Designing a nanobody against UPF0146 protein Nmag_1553

How does a binder grip a surface where acids, arginines and small hydrophobic patches lie side by side? That is the problem at this site on UPF0146 protein Nmag_1553, from Halobacteria. Covering a charged group strips away its water, so the binder must supply polar partners while fitting the nonpolar surface nearby.

The target sequence: MGHIRRNRTTLTEILAAYDRLVEVGIGRRTDVAAALAERGCTVTATDIYDRDVPAGVRFVCDDIVDPNPSIYADADAIYARNLPPELHRPARDVARESGADLLFTTLGGDQPAIPVERRTIETGTVYVSQRS

The starting nanobody: QVQLVESGGALVQPGGSLRLSCAASGFTISGYIMRWYRQAPGKEREWVAGIIVRRNLTSYEDSVEGRFTISRDDARNTVYLQMNSLKPEDTAVYYCAAVDVKDFKYQFDYWGQGTQVTVSS

Predicted starting complex, target first:
């Protein structure tokens, strides 16, 4: 019997395990949200500025430091790409209140400012704060 | 023209304290995330502490939480890092950085030249 080799996994593949997702701080990088919507996930994107989003993605202007809870109330996951460490705790607080997992990546040199599990992906590490 | 000037680095004994300053010019810190990074010889730069200035929302890397405090003085357009209970592993060049809250996703950082902190007997 052989050992199962670790497969290269993408952020989209990890996130596609969830049904209803909210992306915090989508910016101009919409490729993951688009891919999730194409796979049949319900995707809401947020940002503090108005952004254009792909077909199948809902956009809501919101600041995670002063959030509208109704945006997150039904989410299974909240996720963010390149989440600043200063927003890790606010994002975790919103995810906990909503009963959602929090998943995020960071820029180089940044470290998690909250307790996380780490999952290796093709492009680096996804940090996970599971609902409890 | 944007400038960040760090100061206050010194040689200090373990258990000692230092206060670093980061004076900003060319922008007002209130619209920014202000951060401290450090880089020890042969190591990659690592985030230490940050503040979303407008919200006065601070955060810290685990190994410095409880020992380091980031703060600001709007009148002087300056951010501070108070470092207490210093350990040899805190030895590094400390850099101040600024990230516009509008552009944090795009790594649009301003950096100072750094200030050396050495913790040794």
């Amino acid at each position: 019997m052989g050992h199962i080799r670790r497969n290269r996994t993408t952020l989209t593949e990890i996130l596609a395990a969830y049904d209803r997702l909210v992306e915090v701080g989508i910016g101009r990088r919409t490729d993951v949200a688009a891919a999730l919507a194409e796979r049949g996930c319900t995707v809401t994107a947020t940002d503090i500025y108005d952004r254009d989003v792909p077909a199948g993605v809902r956009f809501v202007c919101d600041d995670i430091v002063d959030p509208n809870p109704s945006i997150y109330a039904d989410a299974d996951a909240i996720y963010a790409r390149n989440l600043p460490p200063e927003l890790h705790r606010p994002a975790r607080d919103v995810a906990r209140e909503s009963g959602a997992d929090l998943l995020f990546t960071t820029l180089g040199g940044d470290q998690p400012a909250i307790p996380v599990e780490r999952r290796t992906i093709e492009t680096g590490t996804v940090y996970v704060s599971q609902r409890s | 023209q944007v400038q960040l000037v760090e100061s206050g680095g010194a040689l200090v004994q373990p258990g000692g304290s230092l206060r670093l300053s980061c004076a900003a010019s060319g922008f007002t810190i209130s619209g920014y995330i202000m951060r401290w990074y450090r880089q020890a010889p042969g190591k990659e730069r690592e985030w230490v502490a940050g503040i979303i200035v407008r919200r006065n929302l601070t955060s810290y890397e685990d190994s410095v939480e409880g020992r380091f405090t980031i703060s600001r003085d709007d009148a002087r357009n300056t951010v501070y890092l108070q470092m207490n209970s210093l350990k040899p592993e805190d030895t590094a060049v400390y850099y101040c950085a600024a990230v516009d809250v509008k552009d944090f996703k795009y790594q649009f950082d301003y950096w100072g030249q750094g200030t050396q902190v050495t913790v040794s007997s």

Numbering runs sequentially along each chain, without an antibody scheme. Every structure and binding outcome here is a computational prediction, not a measurement. Each variant is built on, and compared with, the best design so far, initially the starting nanobody.

1. R35F+I52H: good idea or bad idea for binding? Prediction: Bad idea; binding drops sharply. In the starting binder, Arg35 of CDR1 forms salt bridges with target Glu86 and Asp110, while Ile52 of CDR2 rests against target Glu86 and Leu87. The variant cannot be placed reliably. Losing a positive charge beside those acids is a plausible cost, but histidine could also be responsible. Neither change is kept.

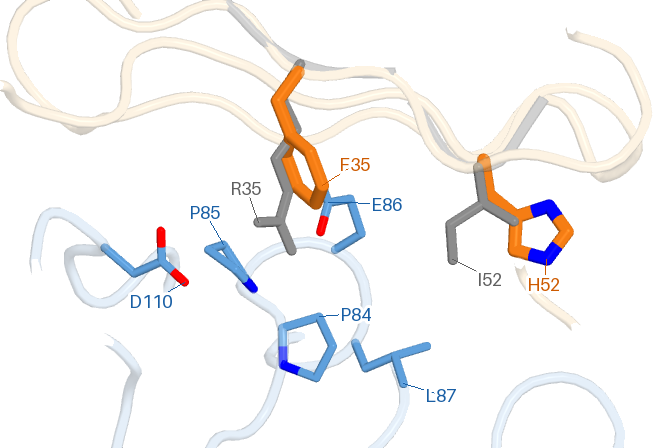
R35F+I52H laid onto the earlier pose near target Glu86, Leu87 and Asp110, with old side chains gray, new ones orange and target residues blue. Dashes in these pictures mark polar contacts in a single prediction; the description keeps to bonds found in a majority of the models.

2. How would you characterise the effect of L57V? Prediction: Unfavourable; binding suffers. The binder's Leu57, in CDR2, makes a hydrophobic contact with target Val65. Valine is shorter and may not reach, although the variant's pose is too uncertain to show this. Leucine stays.

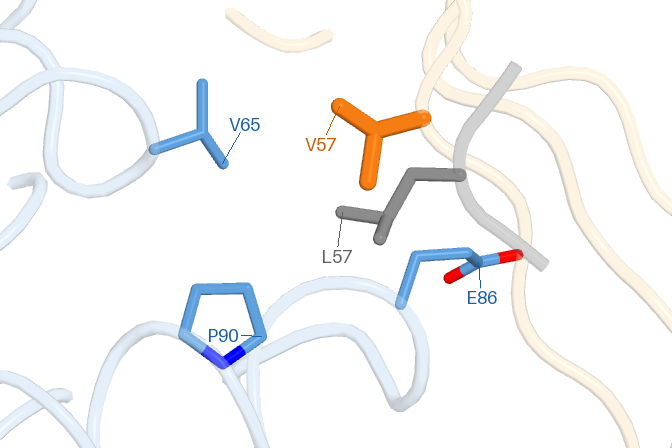
L57V with target Val65, Glu86 and Pro90.

3. Is the R55K variant going to bind the target worse? Prediction: Yes, worse. Arg55 in the binder's CDR2 pairs with target Asp63 and lies against Val65. Lysine preserves the charge yet yields no dependable pose, suggesting that arginine's reach or broad guanidinium group also matters. Arginine is retained.

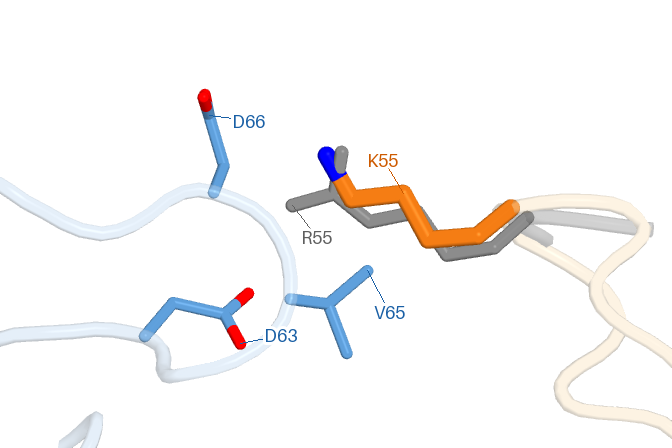
R55K with target Asp63, Val65 and Asp66.

4. Is K102D+Y106W a good idea or a bad one? Prediction: A bad one; affinity falls. In the binder's CDR3, Lys102 leans on target Tyr49, and Tyr106 lies against target Arg28 and hydrogen-bonds to its backbone. One change reverses a charge, and the other replaces a phenol with a larger indole. Their effects cannot be separated, no trustworthy pose emerges, and both are dropped.

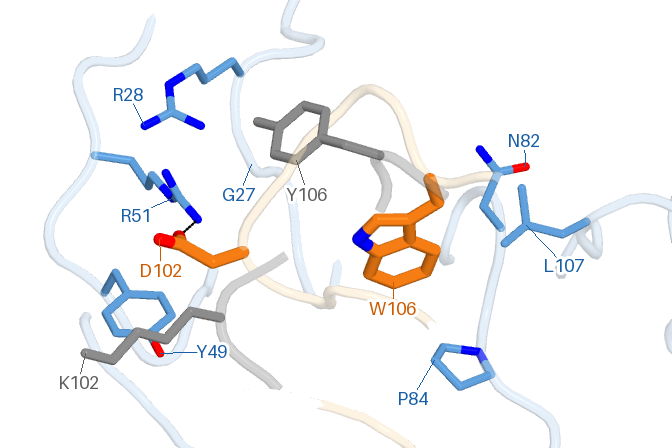
K102D+Y106W with target residues including Arg28, Tyr49 and Arg51.

5. What effect does K105G have on binding? Prediction: Neutral; binding is essentially unaltered. The binder's Lys105, in CDR3, hydrogen-bonds to the backbone of target Gly25 and Arg81, whereas glycine only grazes target Arg29 and Asn82. Perhaps those bonds just repay the cost of immobilising and desolvating a lysine. The best design so far is unchanged.

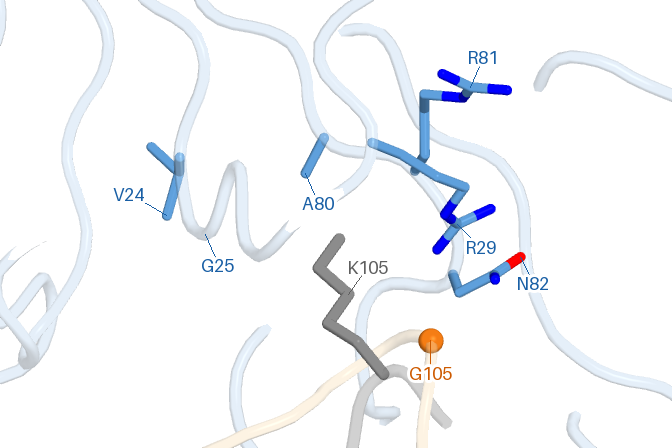
K105G with target Gly25, Arg29, Arg81 and Asn82.

6. Will I52F weaken binding? Prediction: Yes, it binds worse. The binder's Ile52 fits against target Glu86 and Leu87, and with phenylalanine the complex is no longer modelled with confidence. Both side chains are hydrophobic, so the difficulty may be the ring's size or shape. Isoleucine remains.

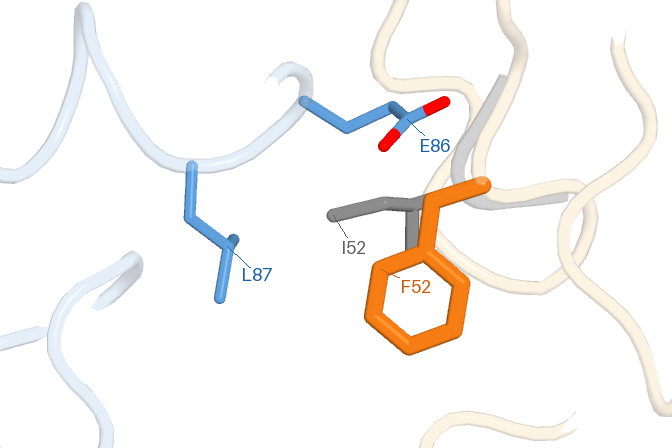
I52F with target Glu86 and Leu87.

7. What about R35K+G50W, good idea or bad? Prediction: Bad idea; binding falls steeply. Lysine keeps the charge with which binder Arg35 engages target Glu86 and Asp110, but alters its geometry. Tryptophan adds great bulk in CDR2, where binder Gly50 only brushes Glu86. Either could explain why the variant finds no convincing pose, and neither is adopted.

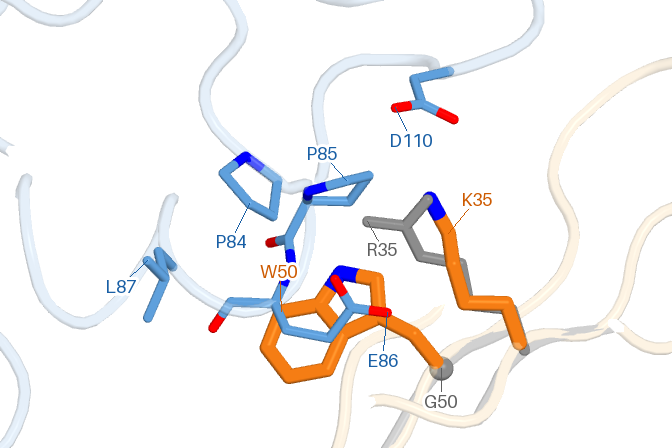
R35K+G50W superimposed on the earlier pose, with target Pro85, Glu86 and Asp110.

8. How does R35N affect binding? Prediction: Very unfavourably; binding suffers greatly. Here binder position 35 changes alone, and the variant has no reliable placement. Asparagine is polar but short and neutral, so it probably cannot replace the salt bridges to target Glu86 and Asp110. Arginine stays.

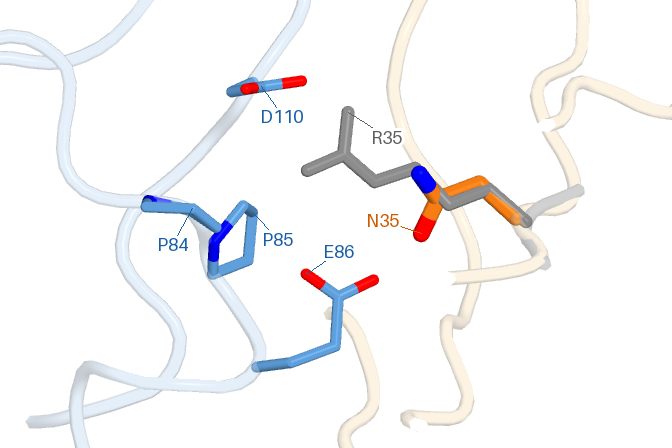
R35N laid onto the earlier pose, with target Pro84, Pro85, Glu86 and Asp110.

9. Should we expect I51H to bind worse? Prediction: No, about equally. Either residue at this CDR2 position makes only glancing contact with target Glu86. The pose shifts, however: binder Arg35 gains contact with target Pro85, binder Trp47 exchanges a backbone hydrogen bond with target Gly109 for packing and hydrogen bonding with Glu86, and binder Lys102 leaves target Tyr49. Gains and losses may cancel, and the change is not kept.

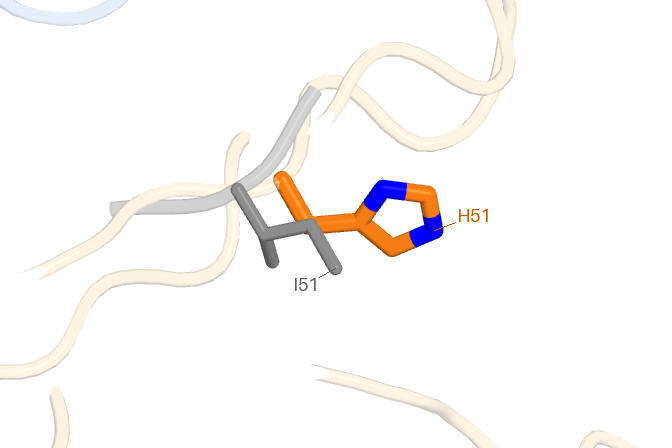
I51H, with no target residue near enough to be drawn.

10. R54Y: good move or bad move for binding? Prediction: Good move; affinity rises. Arg54 in the binder's CDR2 has no steady partner, whereas tyrosine hydrogen-bonds to target Asp63. Neighbouring Arg55 adds a salt bridge to target Asp66, and binder Trp47 trades its backbone bond with target Gly109 for packing and a hydrogen bond with Glu86. The stiffer side chain may help settle the loop against these acids. R54Y is carried forward.

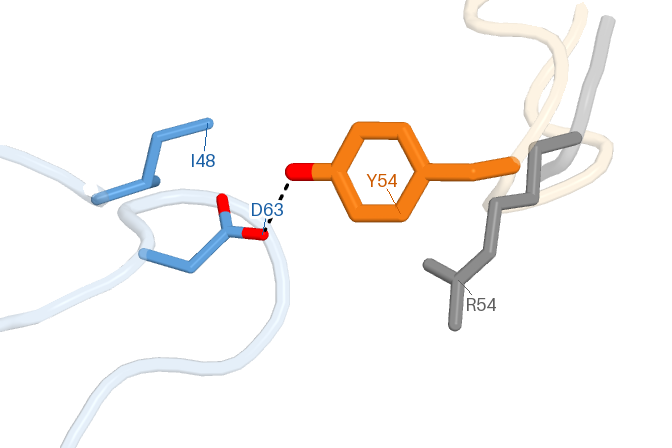
R54Y with target Ile48 and Asp63.

11. How would you describe the effect of R55F? Prediction: Strongly unfavourable; binding is far weaker. The binder's Arg55 now bridges to target Asp63 and Asp66 while touching Val65. Phenylalanine might suit the valine but cannot form salt bridges, and its pose is unresolved. Together with the lysine result, this suggests a need for both charge and arginine's shape. The change is discarded.

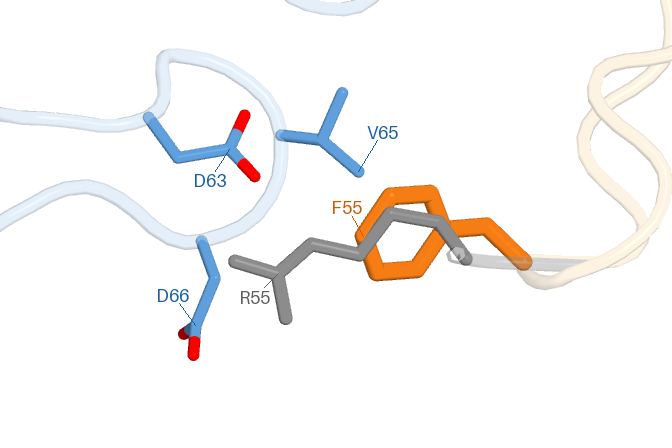
R55F with target Asp63, Val65 and Asp66.

12. Is D103Y going to bind less well? Prediction: Yes, less well. Asp103 in the binder's CDR3 forms a salt bridge with target Arg28, while tyrosine scarcely reaches Arg28 or Arg51. The variant appears to surrender a charge pair without gaining useful packing, so aspartate stays.

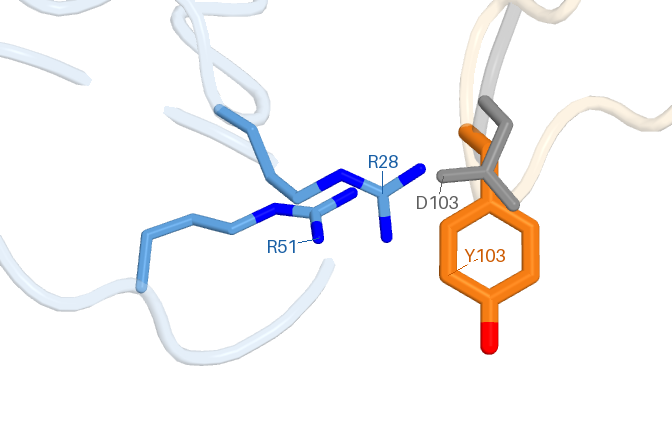
D103Y with target Arg28 and Arg51.

13. S59Y+Y106F: good idea or bad idea? Prediction: Bad idea; binding drops. In the binder's CDR2, Tyr59 keeps serine's contact with target Glu86 and adds Pro90. Binder Tyr106 hydrogen-bonds to the backbone of target Ile26, Arg28 and Arg29, but phenylalanine leaves that loop and rests on Leu107. Binder Phe104 also gains contact with target Gly25. The missing hydroxyl is a reasonable suspect, though the pair does not isolate it. Both changes are set aside.

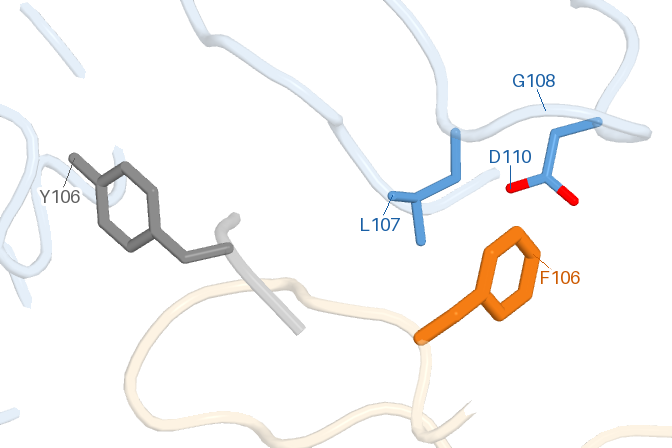
Y106F with target Leu107, Gly108 and Asp110, the old binder laid onto the new pose.

14. What does Y106G do to binding? Prediction: It is unfavourable; binding weakens. Glycine loses tyrosine's hold on the target loop from Ile26 to Arg29 and merely skims Leu107. Binder Asp103 loses its salt bridge to target Arg28, while binder Trp47 gives up packing on target Glu86 and regains its bond to Gly109. The tyrosine seems to anchor this part of CDR3, and it is retained.

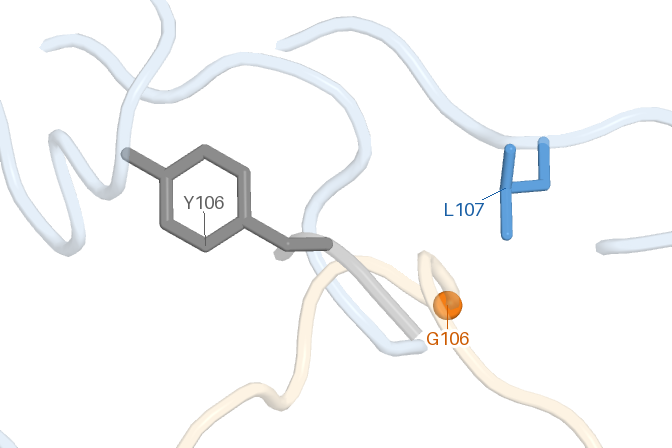
Y106G with target Leu107, the old binder superimposed on the new pose.

15. With R54Y in place, will K105G bind worse? Prediction: No, better. Here binder Lys105 forms a salt bridge with target Glu23, hydrogen-bonds to the backbone of Val24 and Gly25, and lies against Gly25 and Arg81. Glycine keeps only the hydrogen bond from the binder's backbone to target Asn82, so the contacts do not explain the gain. Any relief of strain or desolvation cost apparently depends on context, since the same change is neutral in the starting design. K105G joins R54Y.

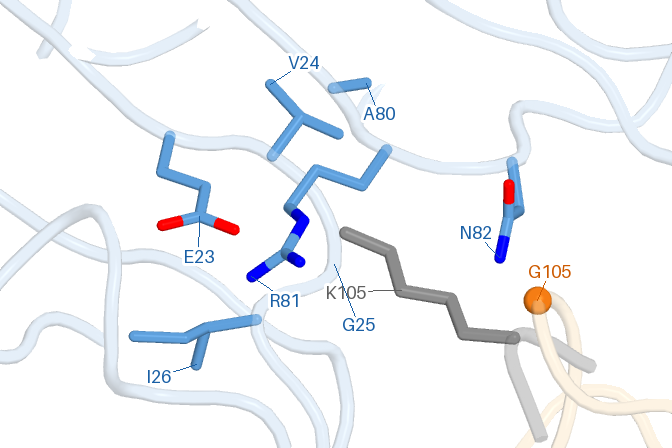
K105G with target Glu23, Val24, Gly25, Arg81 and Asn82.

16. Is K102H+F104L a good or a bad idea for binding? Prediction: A good idea; affinity increases. In the binder's CDR3, His102 keeps lysine's packing against target Tyr49 and adds a hydrogen bond to it, though a backbone bond to target Arg51 disappears. Binder Leu104 holds target Pro84 but lacks phenylalanine's contacts with Gly25 and Leu87. Binder Ser59 gains a hydrogen bond to the backbone of target Glu86. The new polar contacts may outweigh the losses, but the credit belongs to the pair, and both are carried forward.

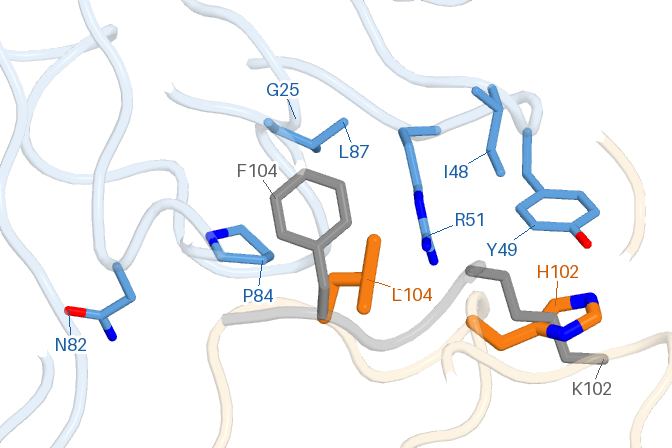
K102H+F104L with target Gly25, Tyr49, Arg51, Pro84 and Leu87.

17. How would you characterise L57V in this background? Prediction: Highly unfavourable; binding suffers badly. Valine loses leucine's contact with target Val65 and hardly meets Glu86. Binder Trp47 stops packing against Glu86, though it recovers its bond to target Gly109, and the hydrogen bonds from binder Ser59 to target Glu86 and from binder Gly105 to target Asn82 vanish. Leucine's reach seems to support the wider interface, so it stays.

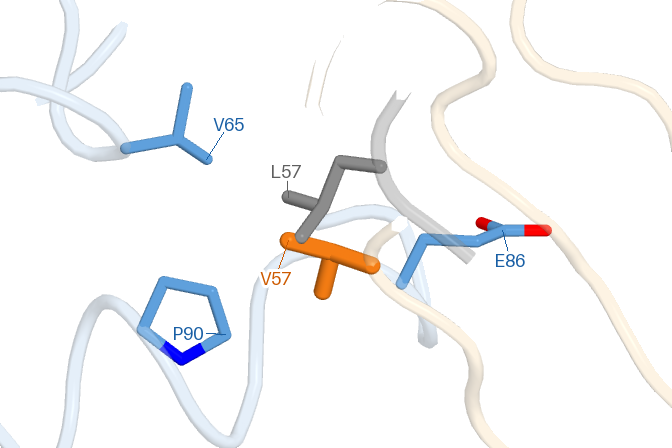
L57V with target Val65, Glu86 and Pro90.

The best design overall carries R54Y+K102H+F104L+K105G. It is predicted to bind far better than the starting nanobody, and its interface is modelled with confidence.

Its sequence: QVQLVESGGALVQPGGSLRLSCAASGFTISGYIMRWYRQAPGKEREWVAGIIVYRNLTSYEDSVEGRFTISRDDARNTVYLQMNSLKPEDTAVYYCAAVDVHDLGYQFDYWGQGTQVTVSS

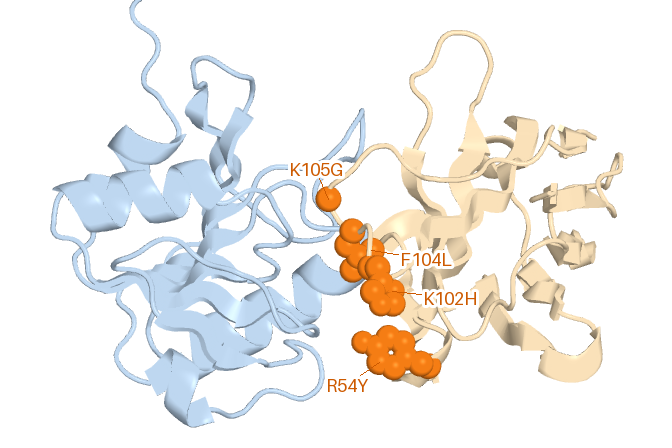
The whole final complex, with the target pale blue, the binder pale orange and side chains that differ from the start as orange spheres.

So what does this target want from a binder? The predictions favour arginines facing its acids: binder Arg35 at target Glu86, and binder Arg55 at target Asp63 and Asp66, with binder Tyr54 also bonding to Asp63. Beside these they favour aliphatic side chains of a particular shape, Ile52 against target Glu86 and Leu57 against target Val65. The binder's framework adds modelled contacts that no variant tests directly: Tyr37 with target Asp110, Trp47 with target Pro85, Glu86 and Ala113, and Asp62 and Glu65 with target Arg89.

In the binder's CDR3, the predictions favour Tyr106 against the target backbone around Arg28, aspartate over tyrosine at 103, glycine at 105 once Tyr54 is present, and His102 together with Leu104. They argue against replacing either key arginine, shortening Leu57, putting phenylalanine at 52 or removing the side chain of Tyr106. At this site, keeping a residue's charge or hydrophobicity is no guarantee of keeping predicted affinity, because reach and shape appear to matter too.